The surface around a thioredoxin active site poses a mixed chemical problem: an exposed tryptophan and proline lie among acidic and basic side chains, so a partner has to cover nonpolar groups without stranding charged ones. The target here was thioredoxin from Sporolactobacillus laevolacticus, and the binder was an 82-residue minibinder.

Target sequence: MKAIETTEQFQQLISSPKTIMVKFETNWCPDCKRLNMYIDDIIKDFDFEWYSNDRDQFPKLGEDYQVLGIPSLLAFKNGEKIAHLRADDQTPDDIRAYLNTIEA

Starting binder sequence: STKAIIIYFYKNFKDWYFRYPGEEKSEEQKEKIDKFKKLSSELYFAVSFLNEDVDFDDDPDFKEMVKLYYELEEFFKELENR

Co-folded model of the target and the binder:
């Protein structure tokens, strides 16, 4: 999963007509480490592009999209946030259900 | 139990940490936040993913985490009252 390196890159990515998934996380968060243990097995079954965003490195992005918990899985299309899941208490089945609701 | 305390303190801190990201902090406050962040995350991982029946009452990292929690609670409650 590619990491967001600049806020300009993020703005360009989310302008895509295809759905872009962004995982908001930090490197110190145990819930993020738990999610990372299994999320690759889940996302392989869906046709989304995925990026990771360090909430500490780019605090303004987290503020702009109201990411108040980590990890959070946000979907973007045509420059708009179209879905938002706070995933710190979600099971793998909950994550799959969420992704199934998102238009590719 | 010490497990319940670790989980509660970690989750409350996480909520505070992301609510006030732009608030100006002293170097002492930043140091306390960084240390609490590390200790609480490690203890939370230990109780949530590695071991469920460990009593932390005598653990020096747990004691330091509890001390820092109450110091940070005073700071964040002051911000809430602004």
């Amino acid at each position: 999963m590619k990491a967001i390196e600049t806020t300009e890159q993020f703005q360009q990515l989310i302008s895509s007509p295809k759905t872009i998934m962004v995982k908001f996380e930090t490197n110190w968060c145990p819930d993020c480490k738990r999610l990372n243990m299994y999320i690759d097995d889940i996302i392989k079954d869906f046709d989304f592009e995925w990026y990771s965003n360090d909430r500490d490195q780019f605090p303004k992005l987290g503020e702009d999209y109201q990411v108040l918990g980590i990890p959070s899985l946000l979907a973007f299309k045509n420059g708009e946030k179209i879905a938002h899941l706070r995933a710190d208490d979600q099971t793998p089945d909950d994550i799959r259900a969420y992704l199934n609701t998102i238009e590719a | 139990s010490t497990k319940a305390i670790i989980i509660y303190f970690y989750k409350n801190f996480k909520d505070w940490y992301f609510r006030y990201p732009g608030e100006e902090k002293s170097e002492e406050q930043k140091e306390k936040i960084d240390k609490f962040k590390k200790l609480s995350s490690e203890l939370y991982f230990a109780v949530s993913f590695l071991n469920e029946d460990v009593d932390f009452d005598d653990d020096p990292d747990f004691k330091e985490m509890v001390k820092l929690y109450y110091e940070l609670e005073e700071f964040f409650k002051e911000l809430e009252n602004r």

All structures were models, and every binding outcome was a prediction drawn from the modelled interface, with nothing measured. Mutations were made in the binder, and each variant was compared with the parent sequence, the best design up to that point.

## Variant 1: Position 51

The first mutation, p.Asn51Gly, removed a loop side chain. The starting binder had no reliable placement on the target, so Asn51 had no assignable contacts. The change was predicted to be neutral and was not kept. The placement remained uncertain.

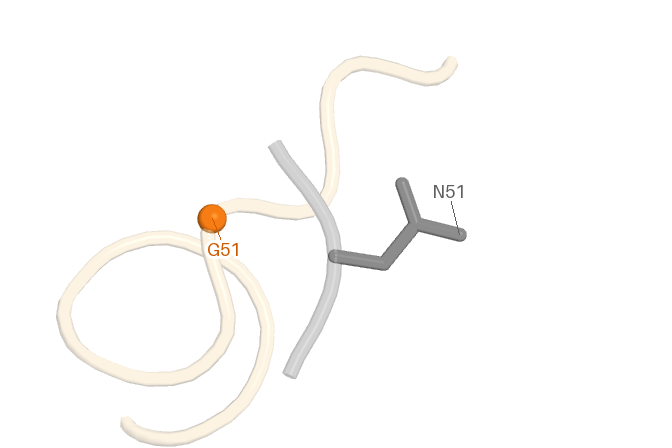
Close-up of p.Asn51Gly, with the old side chain gray and the new residue orange; target residues, blue in these views, are too distant to be drawn here. In every panel, a dashed line is a polar contact in that particular model; the discussion ignores those that don't recur across predictions.

## Variant 2: Position 17

In helix 1, p.Tyr17Met exchanged an aromatic ring, its partners unknown, for a flexible thioether. Predicted affinity decreased, and tyrosine stayed. Neither complex was modelled well enough to show why.

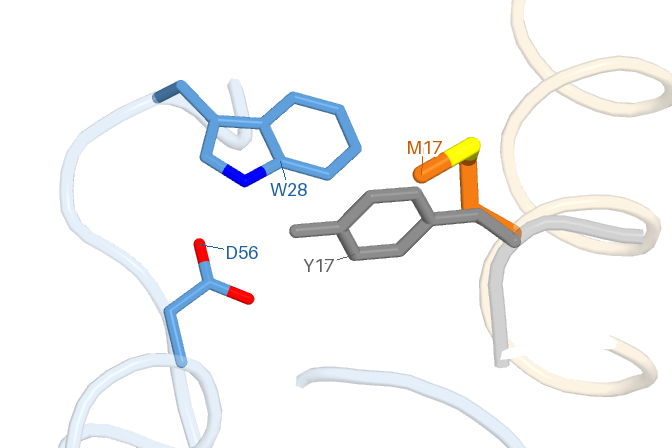
p.Tyr17Met with target Trp28 and Asp56.

## Variant 3: Position 44

The mutation p.Tyr44Leu replaced a helix 2 tyrosine whose contacts were likewise undefined. The modelled interaction got weaker, so the parent sequence stood. Leucine lacks both ring and hydroxyl, but without a credible pose neither loss could be blamed.

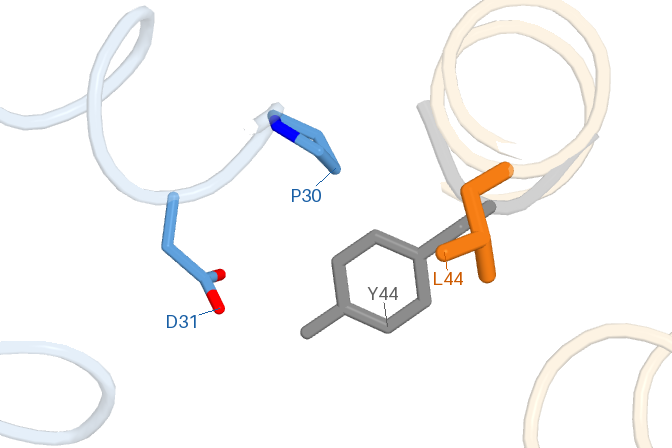
p.Tyr44Leu with target Pro30 and Asp31.

## Variant 4: Position 18

Next came p.Phe18Met in helix 1, again at a residue with no established partners. It was predicted to weaken binding and was dropped. The binder still had no settled position from which to read a cause.

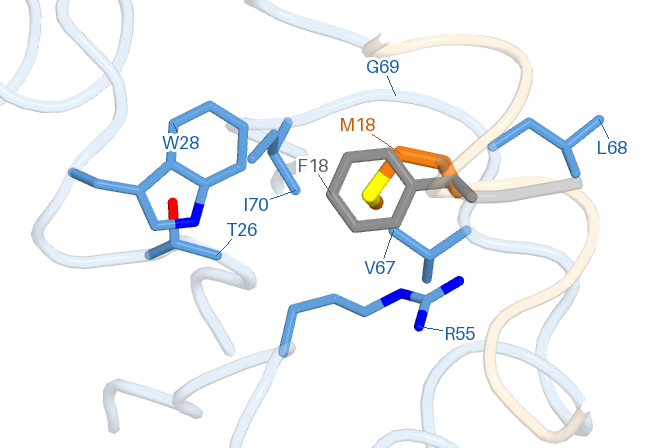
p.Phe18Met with target Thr26, Trp28, Arg55, Leu68 and Ile70.

## Variant 5: Position 14

With p.Lys14Arg, helix 1 kept its positive charge at a position whose contacts were unresolved. Predicted affinity increased, and this became the parent sequence. The binder now docked convincingly, with Arg14 forming salt bridges to target Asp31 and Asp88, despite the like charge of target Arg86 nearby. The broad guanidinium group probably spanned the carboxylates better than lysine's amine could.

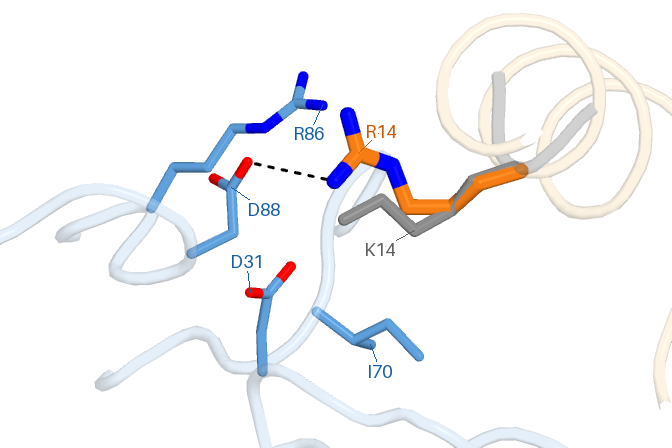
p.Lys14Arg with target Asp31, Ile70, Arg86 and Asp88.

## Variant 6: Position 22

The loop mutation p.Gly22Glu added an acidic side chain where glycine had only grazed target Glu63. The modelled interaction got stronger, and the mutation was carried forward. Glu22 lightly touched target Pro59 and Glu63. Such slight contacts, one with another acid, did not explain the gain.

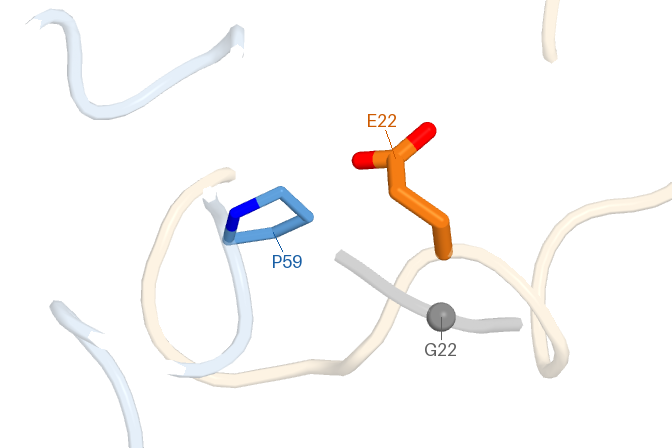
p.Gly22Glu with target Pro59.

## Variant 7: Position 21

In the same loop, p.Pro21Asn replaced a proline that brushed target Glu63. This was predicted to be deleterious, and proline was retained. Asn21 made glancing contact with target Arg55 and Pro59, while binder Glu22 came close to target Glu63. Losing proline's backbone restraint may have let those acids approach unfavorably.

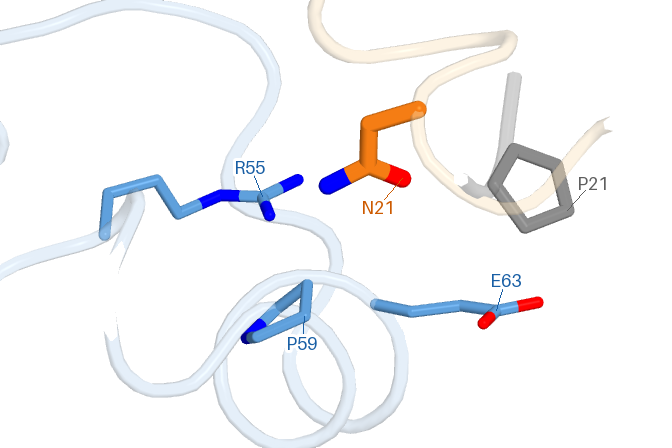
p.Pro21Asn with target Arg55, Pro59 and Glu63.

## Variant 8: Position 18

The mutation p.Phe18Trp enlarged a ring that lay against target Thr26, Trp28, Arg55, Leu68 and Ile70, in a residue also hydrogen-bonded to Arg55 through backbone. Predicted affinity decreased sharply, and the variant was discarded. Trp18 kept most of the packing but lost target Trp28 and the hydrogen bond. Taken with the methionine result, this suggested a site closely fitted to a phenyl ring.

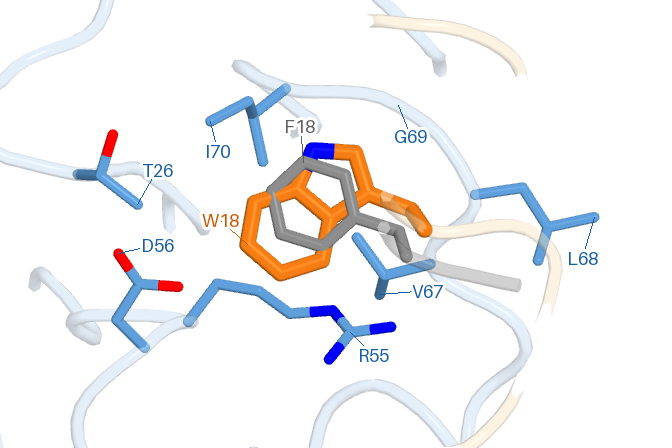
p.Phe18Trp with target Thr26, Arg55, Leu68 and Ile70.

## Variant 9: Position 41

In helix 2, p.Ser41Ala took the hydroxyl from a serine resting on target Pro30. The modelled interaction was essentially unchanged, and serine stayed. Ala41 touched target Trp28 as well as Pro30, so the hydroxyl apparently mattered little.

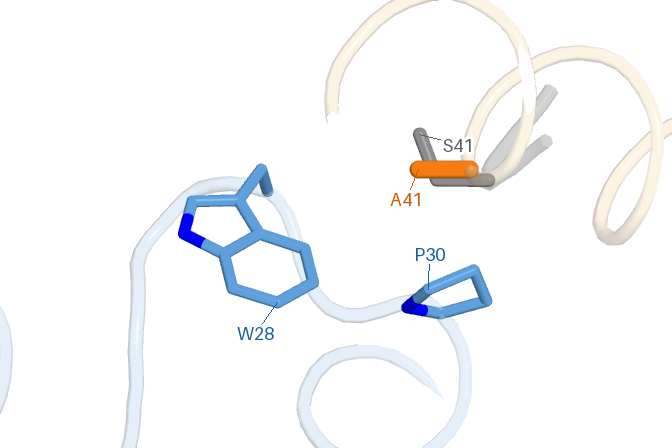
p.Ser41Ala with target Trp28 and Pro30.

## Variant 10: Positions 10 and 18

Two helix 1 mutations came together, p.Tyr10Lys and p.Phe18His. Tyr10 had covered target Trp28 and Pro30, while Phe18 occupied its site between target Trp28, Arg55 and Ile70. The pair was predicted to weaken binding greatly and was rejected. No dependable pose remained. More polar side chains probably suited these largely nonpolar contacts poorly, though their effects could not be separated.

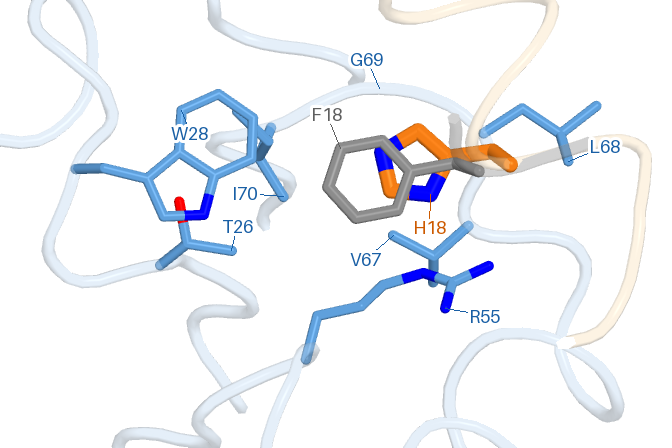
p.Phe18His, with the variant laid onto the earlier design's pose, beside target Trp28, Arg55, Leu68 and Ile70.

## Variant 11: Positions 10 and 17

This variant combined p.Tyr10Asn with p.Tyr17Asp. Tyr10 lay on target Trp28 and Pro30; Tyr17 packed against target Trp28 and Asp56 and hydrogen-bonded to the latter. The modelled interaction got much weaker, leaving the parent sequence in place. The binder could no longer be placed reliably. Stripping the rings from Trp28, putting an acid near Asp56, or both could have been responsible.

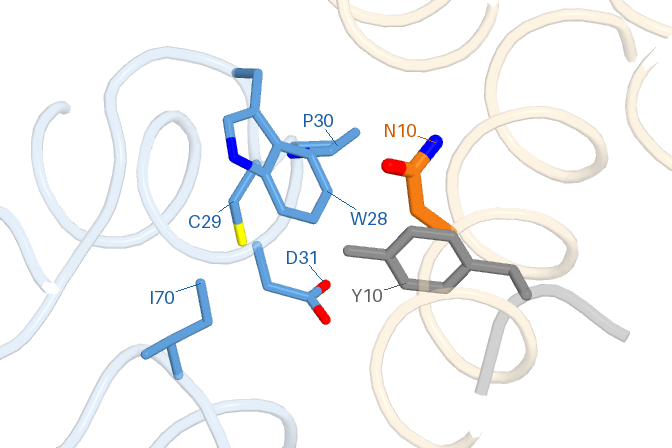
p.Tyr10Asn with target Trp28, Cys29, Pro30, Asp31 and Ile70.

## Variant 12: Position 49

The mutation p.Phe49Leu shortened a helix 2 residue that leaned on target Pro30 and Arg34. Predicted affinity held roughly level, and the change was not adopted. Leu49 made no persistent target contact, while binder Ser41 gained one with target Trp28. The phenyl ring seemed to have contributed little.

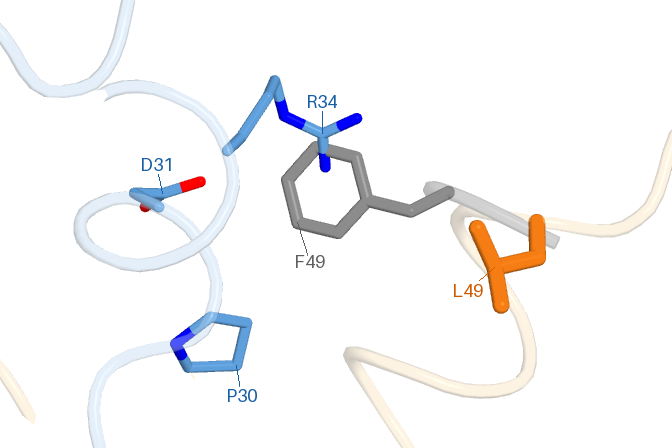
p.Phe49Leu with target Pro30, Asp31 and Arg34.

## Variant 13: Positions 41 and 49

Helix 2 received both p.Ser41Gly and p.Phe49Tyr. Ser41 had touched target Pro30, and Phe49 target Pro30 and Arg34. Predicted affinity increased substantially, and both entered the parent sequence.

Gly41 only skimmed target Trp28 and Pro30, while Tyr49 packed against target Asp31 and Arg34 and hydrogen-bonded to Asp31. Binder Phe13 gained target Trp28, and binder Phe45 gained target Met37. Meanwhile binder Tyr44 lost its hydrogen bond to target Asp31, and binder Phe18 lost target Thr26 and the backbone bond to Arg55. Glycine may have let the helix settle differently while the new hydroxyl engaged Asp31, but neither mutation was tested alone.

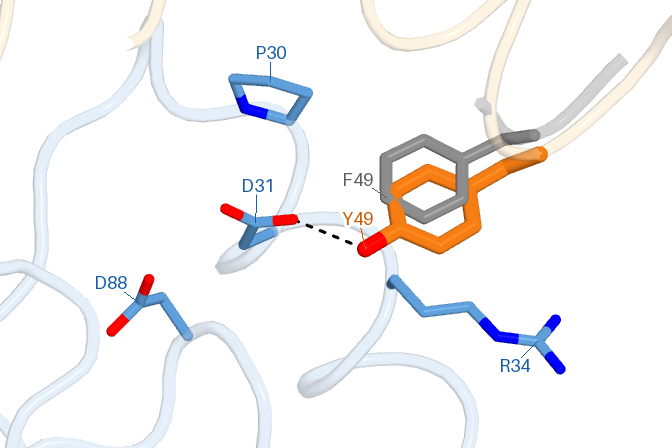
p.Phe49Tyr with target Pro30, Asp31, Arg34 and Asp88.

## Variant 14: Position 22

With p.Glu22Lys, the charge was reversed on a loop residue that now rested on target Pro59. The mutation was predicted to be strongly deleterious and was set aside. Lys22 found no lasting partner. Binder Glu23 was no longer near the like-charged target Glu63, binder Phe18 regained target Thr26, and binder Tyr44 again bonded to target Asp31. The scattered changes suggested that the binder had shifted.

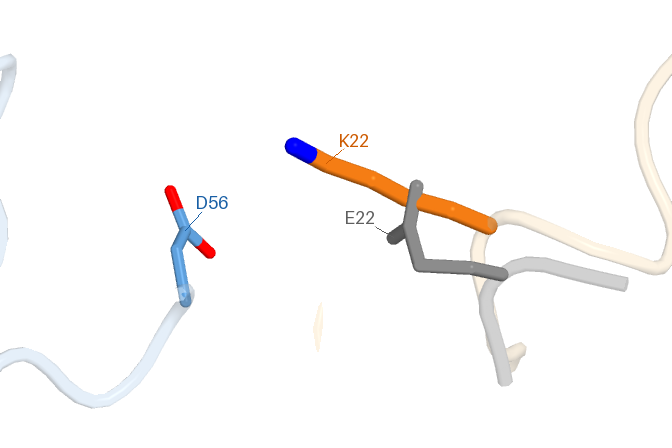
p.Glu22Lys, with the old binder laid onto the new pose, beside target Asp56.

## Variant 15: Position 22

The mutation p.Glu22Arg put a different base in place of the glutamate lying on target Pro59. Binding was predicted to weaken markedly, so glutamate remained. Arg22 did form a salt bridge with target Glu63, but binder Asp15 lost its bridge to target Arg86, and binder Phe18 lost target Leu68. As with lysine, binder Tyr44 returned to target Asp31. Either base may have disturbed the overall seating, at a cost that a new ion pair could not repay.

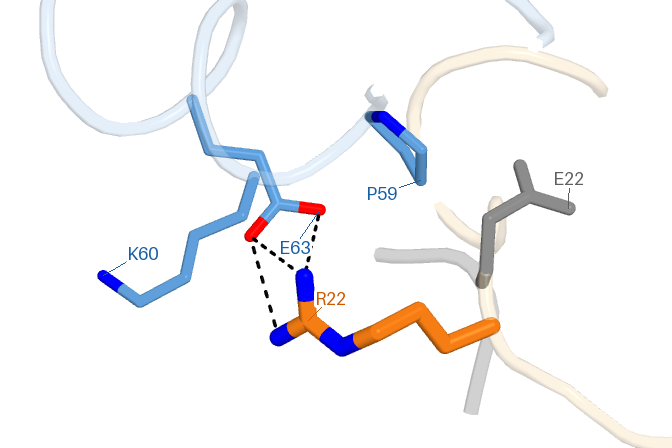
p.Glu22Arg with target Pro59, Lys60 and Glu63.

## Variant 16: Positions 10 and 18

Here p.Tyr10Ile and p.Phe18Val introduced branched aliphatic side chains. Tyr10 had contacted target Trp28 and Pro30, and Phe18 target Trp28, Arg55, Leu68 and Ile70. Predicted affinity decreased steeply, and neither was kept. The model gave no trustworthy pose. Hydrophobicity alone appeared insufficient for this pair, perhaps because short branches could not replace flat rings.

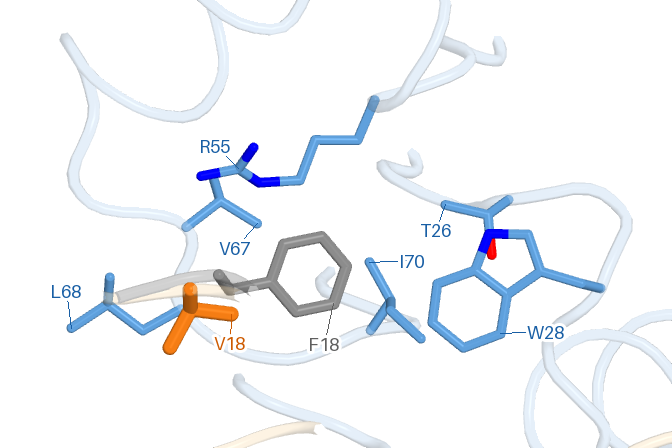
p.Phe18Val, with the variant laid onto the earlier design's pose, beside target Trp28, Arg55, Leu68 and Ile70.

## Variant 17: Position 37

In helix 2, p.Lys37Val replaced a lysine that lay along target Trp28 and formed a salt bridge with target Asp56. The modelled interaction got far weaker, and lysine was retained. Val37 still touched Trp28 but could not pair with Asp56. Binder Phe13 lost target Trp28, binder Tyr17 its packing on target Asp56, and binder Tyr49 its bond to target Asp31, although binder Glu22 gained a backbone hydrogen bond with target Glu63. The salt bridge had probably helped hold the wider interface in register.

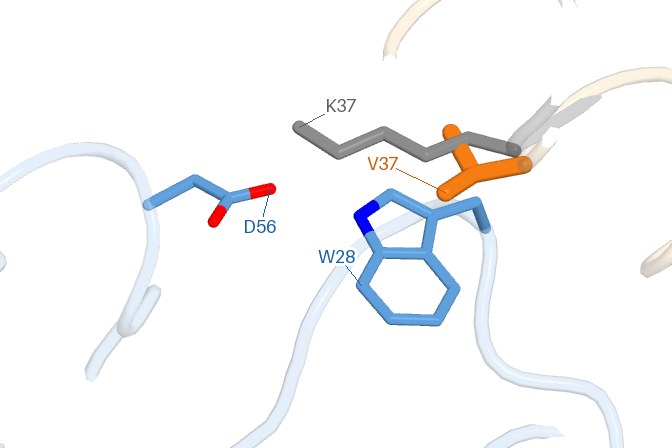
p.Lys37Val with target Trp28 and Asp56.

## Variant 18: Positions 10 and 44

Together, p.Tyr10Phe and p.Tyr44Phe removed two hydroxyls. Both tyrosines touched target Pro30, and Tyr10 also met target Trp28. The pair was predicted to be highly deleterious and was not carried forward. Yet the phenylalanines preserved those contacts, and Phe10 added target Cys29. The contacts did not account for the loss, although at least one hydroxyl seemed to matter.

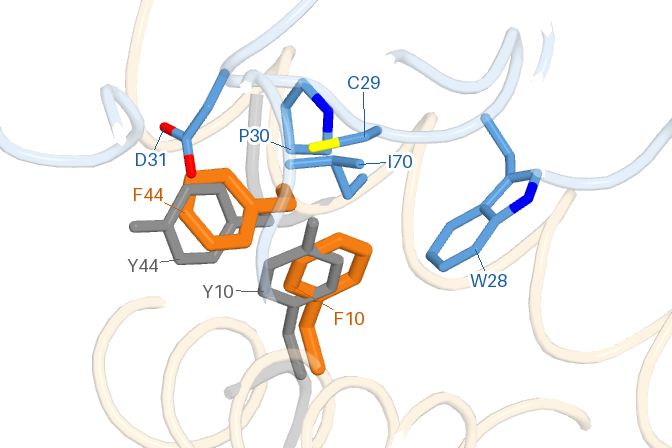
p.Tyr10Phe and p.Tyr44Phe with target Trp28, Cys29, Pro30, Asp31 and Ile70.

## Variant 19: Positions 41 and 45

The mutations p.Gly41Asp and p.Phe45Gln made helix 2 more polar. Gly41 had skimmed target Trp28 and Pro30, and Phe45 had covered target Pro30, Lys33 and Met37. Predicted affinity decreased, and the parent sequence stood. Asp41 packed against target Trp28 and paired with Lys33, which Gln45 only grazed. Binder Lys11 gained a salt bridge to target Asp89, but binder Tyr49 lost its Asp31 hydrogen bond and Arg34 packing. The new ion pairs apparently did not offset the lost aromatic contacts, though neither mutation was isolated.

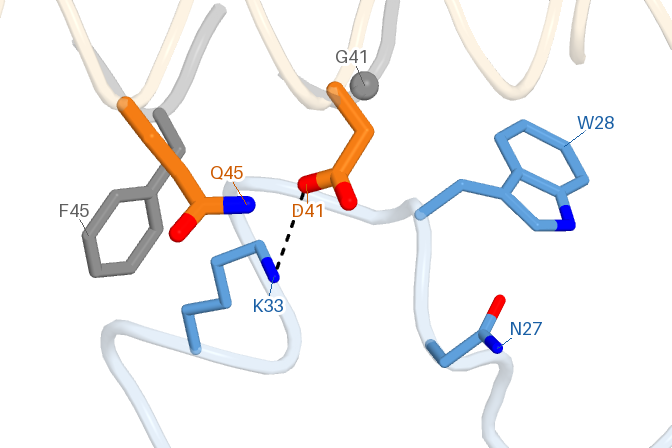
p.Phe45Gln and p.Gly41Asp, with the old binder laid onto the new pose, beside target Asn27, Trp28 and Lys33.

## What the predictions favored

The best design was variant 13, carrying p.Lys14Arg, p.Gly22Glu, p.Ser41Gly and p.Phe49Tyr. Its interface was modelled with confidence, and its predicted binding was far stronger than that of the starting binder.

Final binder sequence: STKAIIIYFYKNFRDWYFRYPEEEKSEEQKEKIDKFKKLSGELYFAVSYLNEDVDFDDDPDFKEMVKLYYELEEFFKELENR

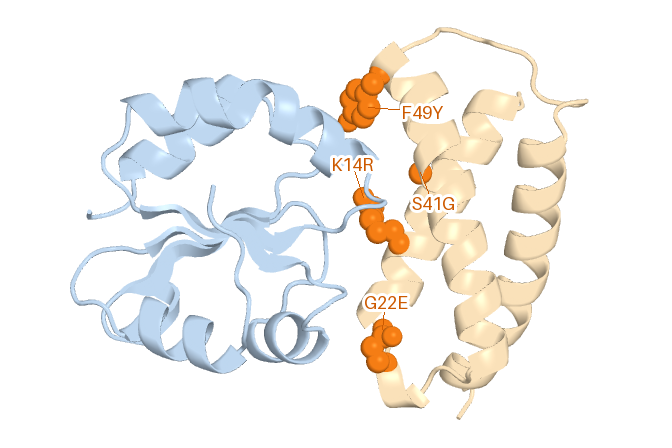
The whole final complex, with the target pale blue, the binder pale orange and the side chains that differ from the start as orange spheres.

The predictions favored an aromatic cover over target Trp28 and Pro30, supplied by binder Tyr10, Phe13, Tyr17, Phe18, Tyr44 and Phe45. Position 18 did best as phenylalanine, which also reached target Arg55, Leu68 and Ile70, and the tyrosines at 10 and 44 were better left with their hydroxyls.

Around that core, the models favored long basic side chains facing the target's aspartates: binder Arg14 to Asp88, and binder Lys37 to Asp56. Binder Asp15 paired with target Arg86, while binder Tyr17 and Tyr49 hydrogen-bonded to target Asp56 and Asp31, respectively. Tyr49 was favored in combination with Gly41, and the loop did best with Pro21 and Glu22.

The changes to avoid, on these predictions, were replacing the core rings with polar or aliphatic groups, enlarging position 18, trading Lys37 for a short nonpolar residue, and placing a base at 22. A new salt bridge was no guarantee of higher predicted affinity when contacts elsewhere gave way.